The starting design is a 117-residue nanobody that lays all three CDRs and part of its framework against an HTH LytTR-type domain-containing protein from Polaribacter. All structures and outcomes here come from computation, and no affinity has been measured.

Target sequence: MLIVNDKLLRLKSEKINRIKEDEITLYSENKKENITIHINKLIYITIDGNYASFFIETGNGIKELILRNTLSNILKQIKNYPFIFRCHKSYIINSLFFDKITGNARGYSLKSNRIENKIPVSRSLHKVDLEKLLQK

Starting nanobody: QVQLQESGGGLVQAGGSLRLSCKASGITSGFVNMTWYRQAPGKERELVALIDIIGETNTVDSVKGRFTISRDNVQNTVYLEMNNLKPEDTAVYYCNAIALSSPRIYWGQGTQVTVSS

Structure prediction before any mutation:
């Protein structure tokens, strides 16, 4: 029993570690600015007007980086990472940081023990889809 | 076993239209992101269009207004509707997808699109 649980945890950790070393550079819409992040440290991205805010886990808490772009363009630049999902018109998340679904069929939200706020989910996503996204 | 199969390519005259399809088999859960890429001879593979799980799309500037990506989550199929085709659109077109329940990236075998002047 203990051996089975330890093996499952080890297998999940190995998948995360395979992606953990990826460093990516993301460009602003006009390509004049860029940011470089470790994709496995990205918690979520949100949009406010013309600016995307990237929330990055660090050794000293959470760092915010800002880039002038749309979520659609940003997703185009990071589309090859299976754990990165656009869950809402205003949010992209790293599913590895989220483990709890709250709300009901009128509106779901995602929670992580790493952040205080809830992340809203598009009404086009059903609970079953969210559960699959978070199974990791 | 999950497999992606492109279809709908062929030879077309400039100004013509084609509709590419990419159908997934061997999967029960659907896809998160679905993307079309293309590779012209002697060039690197480039992204053409992406559609995400909530239905938002992005296309590259060179095909904006001419190409439309869409998806059918029931049939696990992504489409690329190509209008006003130009000789520079000649390429092998590949679909790429991320499975919803398996964090794996899948590639199709490609379909040739040839646009004659």
């Amino acid at each position: 029993m203990l051996i089975v649980n330890d093996k499952l945890l080890r297998l999940k950790s190995e998948k995360i570690n395979r992606i953990k070393e990826d460093e990516i550079t993301l460009y602003s819409e006009n390509k004049k600015e860029n940011i470089t992040i470790h994709i496995n440290k990205l918690i979520y991205i949100t949009i406010d007007g013309n600016y995307a805010s990237f929330f990055i886990e660090t050794g000293n808490g959470i760092k915010e980086l800002i880039l002038r772009n749309t979520l659609s363009n940003i997703l185009k630049q990071i589309k090859n990472y299976p754990f990165i999902f656009r869950c809402h018109k205003s949010y992209i998340i790293n599913s590895l940081f989220f483990d709890k679904i709250t709300g009901n069929a009128r509106g779901y939200s995602l929670k992580s023990n790493r952040i205080e706020n809830k992340i809203p989910v598009s009404r086009s996503l059903h609970k079953v889809d969210l559960e699959k996204l978070l199974q990791k | 076993q999950v497999q992606l199969q492109e279809s709908g390519g062929g030879l077309v005259q400039a100004g013509g239209s084609l509709r590419l399809s990419c159908k997934a088999s061997g999967i029960t859960s659907g896809f998160v992101n679905m993307t079309w890429y293309r590779q012209a001879p002697g060039k690197e593979r480039e992204l053409v269009a992406l559609i995400d799980i909530i239905g938002e799309t992005n296309t590259v500037d060179s095909v904006k207004g001419r190409f439309t990506i869409s998806r059918d989550n029931v049939q696990n199929t992504v489409y690329l509707e190509m209008n006003n085709l130009k000789p520079e659109d000649t390429a092998v077109y590949y679909c790429n997808a991320i499975a919803l329940s398996s964090p794996r990236i899948y590639w199709g075998q490609g379909t040739q699109v040839t646009v004659s002047s």

Residues are numbered sequentially along each chain, without an antibody scheme. In CDR2, D52 forms a salt bridge with target R86, I53 and I54 rest against target L125, and N58 hydrogen-bonds to helical target residues N73 and K76. CDR1 places V32 on target F85. In CDR3, I98, P103 and I105 gather around target P82, while L100 meets the target helix bearing D129, K132 and L133. Each candidate is made from and compared with the parent sequence, the best design so far.

The first candidate, N96P in CDR3, is predicted to leave binding about the same. The asparagine only grazes target N80, whereas the proline meets target M1 in a shifted pose. Binder I54 gains target C87, but binder S29 and I105 lose target K132 and P82, so the changes may cancel. The parent sequence stays.

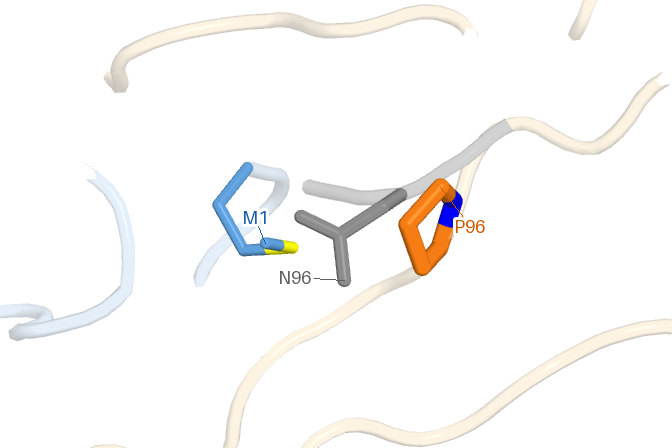
N96P near target M1, with the old binder laid onto the new pose, the old side chain gray, the new one orange and the target blue. Each close-up shows one of several predicted models, with close polar atoms joined by dashes; some don't hold up in repeat predictions, and the text doesn't count them.

Together, G30Q in CDR1 and S101Q in CDR3 are predicted to boost binding greatly. The glycine has no steady contact, but Q30 hydrogen-bonds to the backbone of target S124 and H126, lies against L125, H126 and D129, and bonds to D129 through its own backbone. Q101 turns a glancing contact with target K132 into a firm one. An amide suits exposed loop backbone, making Q30 a plausible contributor, although neither mutation is tested alone. This becomes the parent sequence.

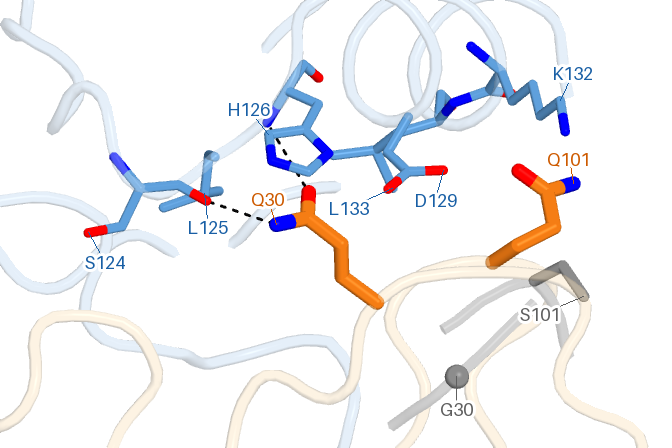
G30Q and S101Q with target S124, L125, H126, D129 and K132.

N58Y, in CDR2, is expected to hurt. The asparagine touches target S72 and hydrogen-bonds to K76, while the tyrosine only leans on K76. A ring seems a poor substitute for a compact polar group against this helix, and the mutation is dropped.

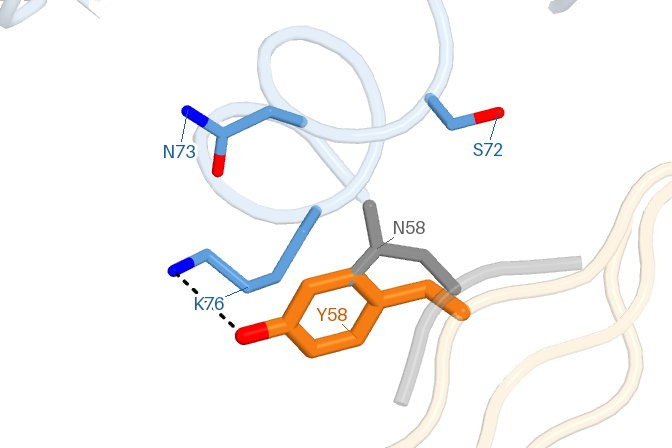
N58Y beside target S72, N73 and K76.

Combining N33S, D52N, T57F and I98T is predicted to diminish binding sharply. No reliable pose emerges. D52N removes the charge paired with target R86, and I98T puts a polar group where the binder covers target P82. Either could matter, as could the mutations at positions 33 and 57, which only skim the target in the parent sequence.

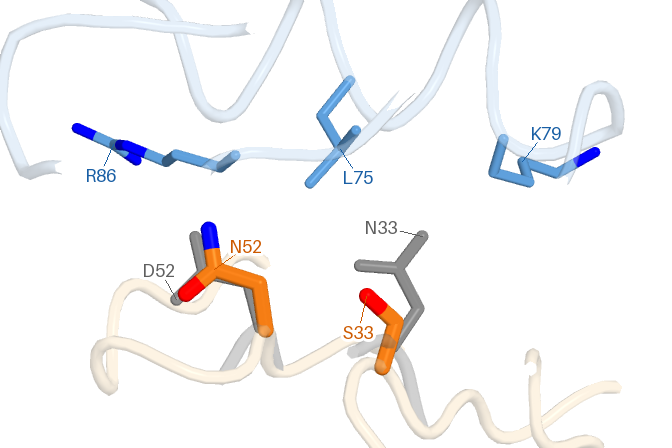
D52N and N33S near target L75, K79 and R86, with the variant laid onto the earlier pose.

S29P with R104Q is expected to hurt badly. The original residues just brush target D129 and P82, respectively, and their replacements make no steady contact. More tellingly, binder Q30 loses its hydrogen bonds to the target S124 and H126 backbone. A neighboring proline may constrain CDR1 unfavorably, though the pair cannot be separated.

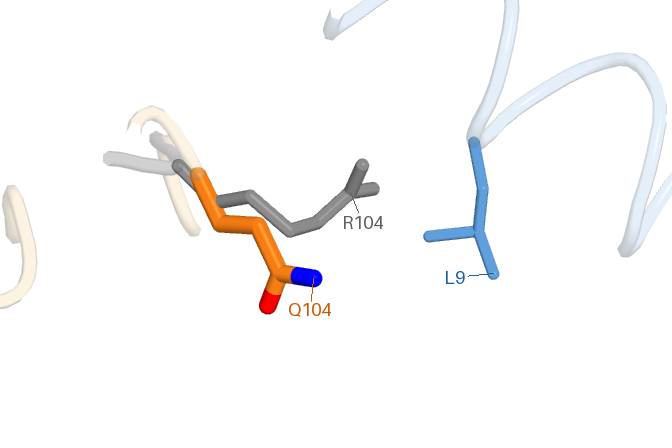
R104Q near target L9, with the old binder laid onto the new pose.

A large drop in binding is predicted for N33W with I53V. Tryptophan adds bulk where the asparagine scarcely reaches target L75, and valine shortens the side chain resting on target L125. The complex cannot be placed with confidence, so crowding and lost hydrophobic contact are only possibilities.

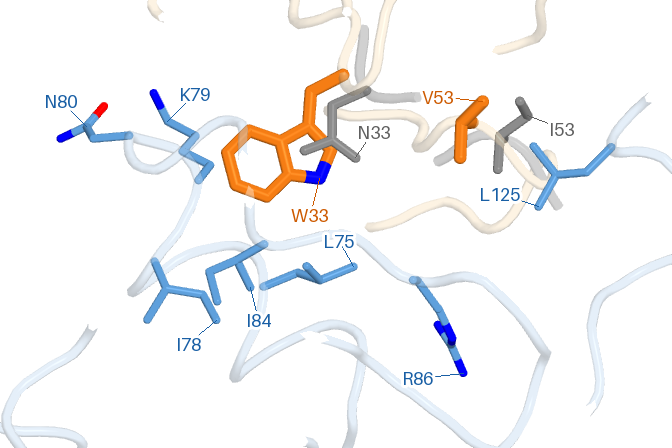
N33W and I53V amid target L75, K79, R86 and L125.

The next candidate carries I53L, I54D, N58G and I98V, and is expected to hurt severely. All four mutations alter residues that touch the target, and the pose becomes uncertain. I54D puts a charge in place of the hydrocarbon lying along target R86, H88 and K89, while N58G deletes the side chain facing target K76. No single cause can be identified.

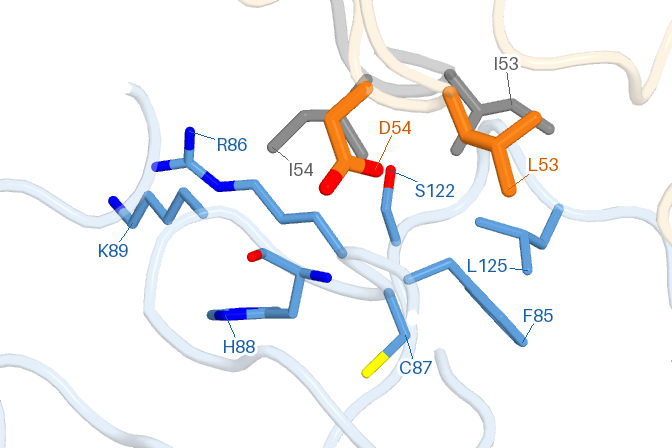
I54D and I53L near target R86, H88, K89 and L125, with the variant laid onto the earlier pose.

Pairing D52E with I53Y is predicted to diminish binding greatly. Glutamate keeps the charge that pairs with target R86 but extends it farther, and tyrosine enlarges the residue against target L125. The lack of a dependable pose may mean that this stretch of CDR2 has little spare room.

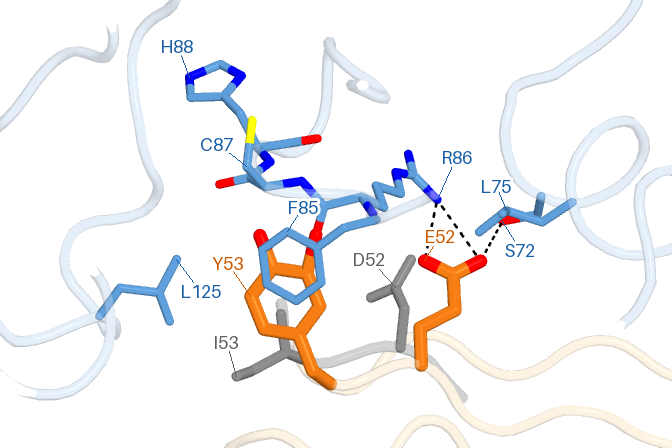
I53Y and D52E with target L75, F85, R86 and L125.

N58F is expected to hurt. Like tyrosine, phenylalanine keeps contact with target K76 but gives up the hydrogen bond and the contact with S72. Both rings bring binder L50 against target K79, which apparently does not compensate. The parent sequence keeps N58.

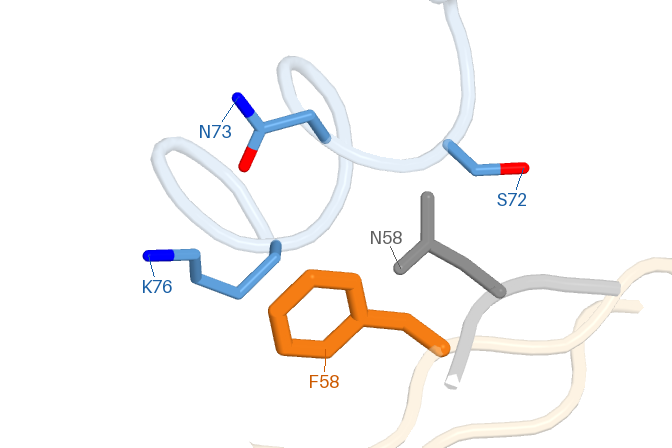
N58F beside target S72, N73 and K76.

P103L, in CDR3, is predicted to boost binding. Proline reaches only target P82, whereas leucine also meets F83, F85 and L133, probably covering this hydrophobic patch more fully. Nearby, binder L100 gains target L130 and binder Q101 hydrogen-bonds to target D129. The mutation joins the parent sequence.

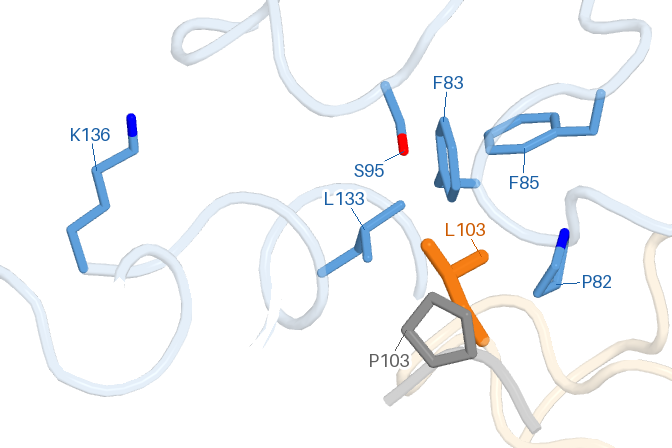
P103L among target P82, F83, F85 and L133.

I105R is expected to hurt considerably. The isoleucine rests on target P82, and with arginine there is no trustworthy pose. A long, charged side chain likely suits this nonpolar contact poorly, especially with target K79 nearby.

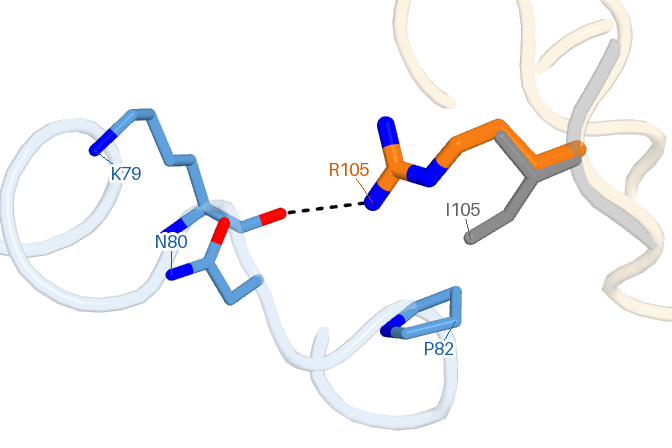
I105R near target K79, N80 and P82.

Binding is predicted to diminish steeply with Q30R and I105P. Arginine replaces the amide that bonds to the target S124 and H126 backbone, and proline replaces the isoleucine on target P82 while restricting the CDR3 backbone. The pose is unresolved, and either mutation might be responsible.

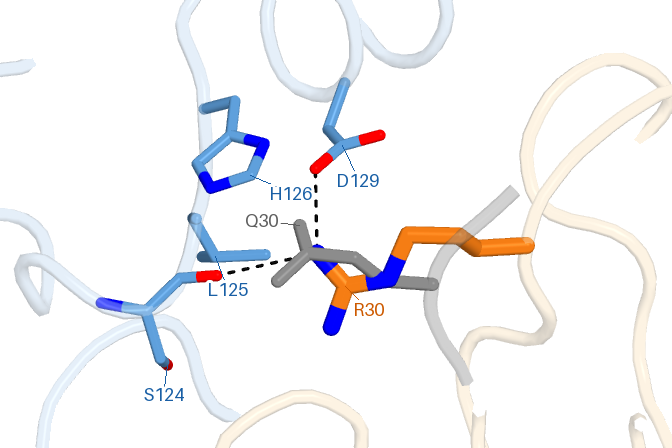
Q30R beside target S124, L125, H126 and D129.

N58Q with L103I is expected to hurt. Q58 touches target S72, N73 and K76 but lacks the hydrogen bond to K76. I103 retains target P82 and F83 but loses F85 and L133. Both replacements are chemically conservative, which suggests that length or branching matters at one or both sites.

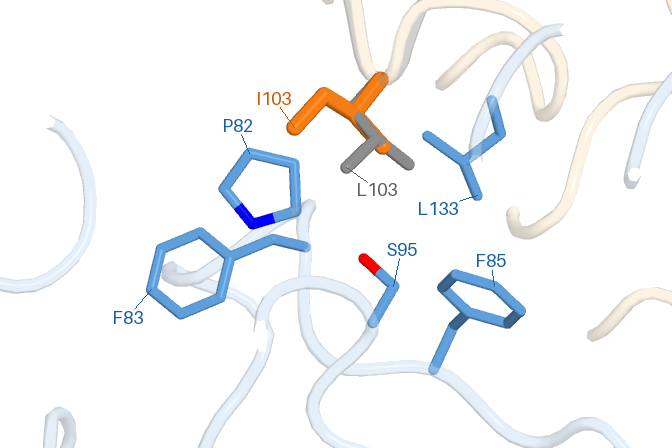
L103I among target P82, F83, F85 and L133.

For I54L, predicted binding is essentially unchanged. Leucine keeps target R86 and trades K89 for H88 and S122. This surface seems to accept either aliphatic shape, and the parent sequence retains I54.

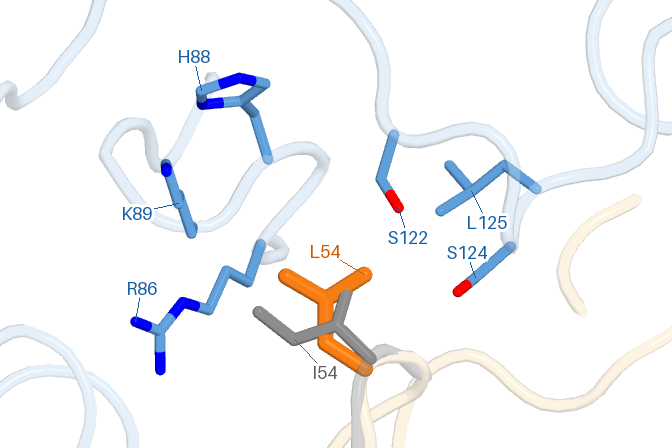
I54L with target R86, H88, K89 and S122.

N33S alone is expected neither to help nor to hurt. A faint contact with target L75 gives way to an equally faint one with K79. The mutation is not kept, but the result suggests it was not the main problem in the earlier candidate containing it.

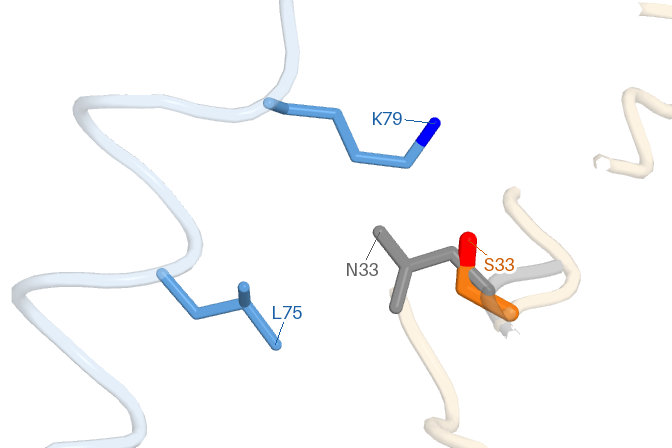
N33S near target L75 and K79.

D52P and T59R together are predicted to diminish binding markedly. Proline removes the salt bridge to target R86. Arginine brings positive charge to a position whose backbone hydrogen-bonds to target K76. Both are plausible liabilities on this basic surface, but no firm pose is available to distinguish them.

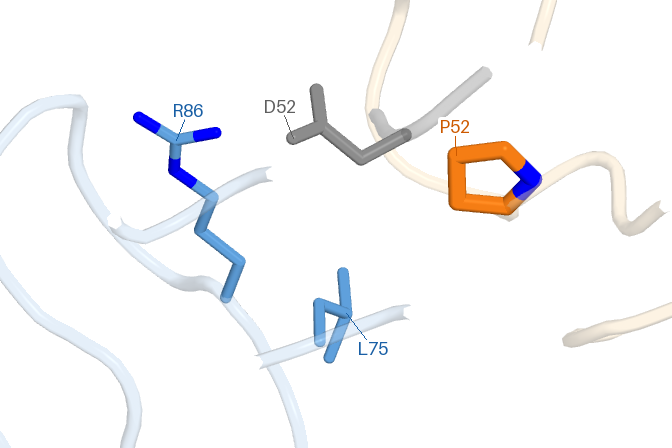
D52P beside target L75 and R86.

The combination of Q30K, L50W, D52Y and N58T is expected to hurt greatly. It replaces the residues bonded to the target S124 and H126 backbone, to R86 and to K76, and adds bulk beside target L75. With the pose in doubt, the loss cannot be apportioned.

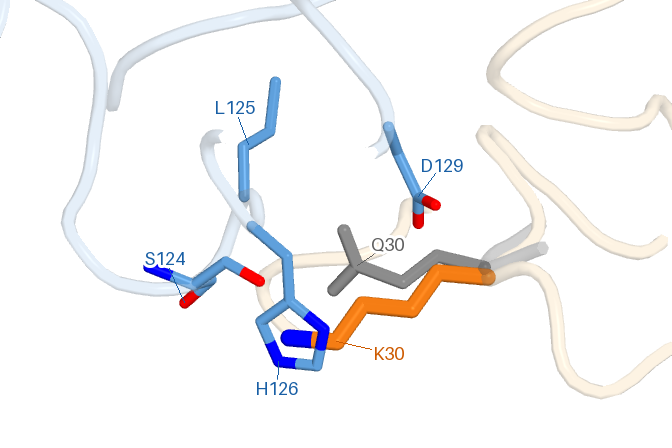
Q30K near target S124, L125, H126 and D129, with the variant laid onto the earlier pose.

A candidate with N33L, E56D, Q101S and S102T is predicted to boost binding. Where E56 merely lies against target R86, D56 forms a salt bridge alongside that of binder D52. Restoring serine at position 101 gives up the hydrogen bond to target D129 but adds a backbone-to-backbone bond with L133. L33 and T102 make no steady contact, while binder N58 gains a hydrogen bond to target S72. The new polar contacts may explain the gain, though none is isolated. All four mutations are kept.

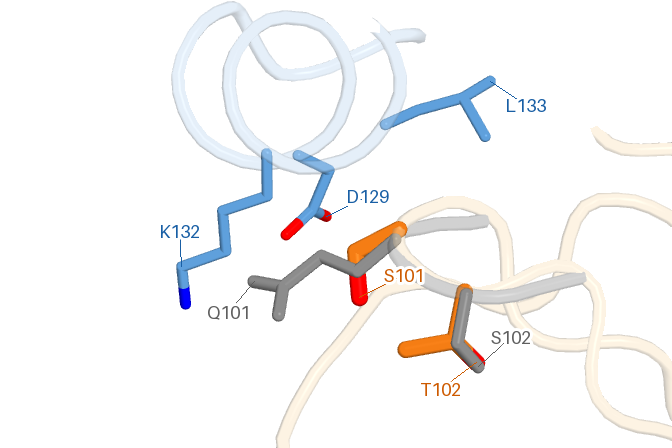
Q101S and S102T near target D129, K132 and L133.

This last candidate is the best overall, with a confidently modelled interface and far better predicted binding than the start. It differs from the start by G30Q, N33L, E56D, S102T and P103L.

Final nanobody: QVQLQESGGGLVQAGGSLRLSCKASGITSQFVLMTWYRQAPGKERELVALIDIIGDTNTVDSVKGRFTISRDNVQNTVYLEMNNLKPEDTAVYYCNAIALSTLRIYWGQGTQVTVSS

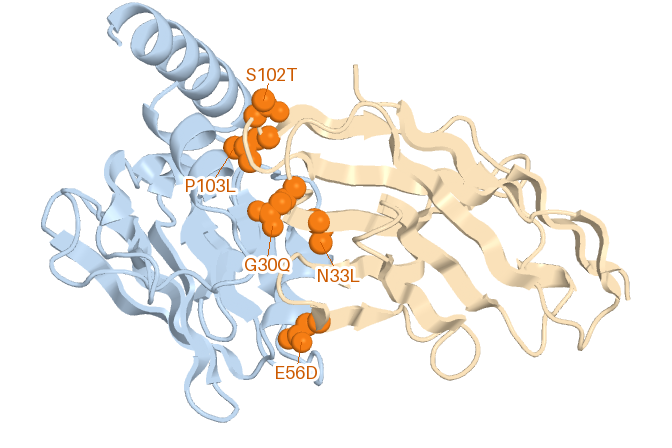
The final complex, with the target pale blue, the binder pale orange and side chains that differ from the start as orange spheres.

The predictions favor a binder that combines hydrophobic coverage with short, well-placed polar groups. The target patch of P82, F83, F85, L130 and L133 is met by aliphatic side chains at binder positions 32, 98, 100, 103 and 105, with leucine preferred to proline at 103. Target R86 is paired with aspartates at 52 and 56, next to isoleucine at 53 and isoleucine or leucine at 54. Glutamine at 30 engages the backbone of the target S124–H126 loop, and asparagine at 58 bonds to target S72 and K76.

The clearest things to avoid are aromatic rings at 58 and arginine at 105, each unfavorable on its own. Every candidate that replaces Q30, D52 or I53 also fares much worse in prediction, but each carries other mutations, so the case for preserving those residues is suggestive rather than settled.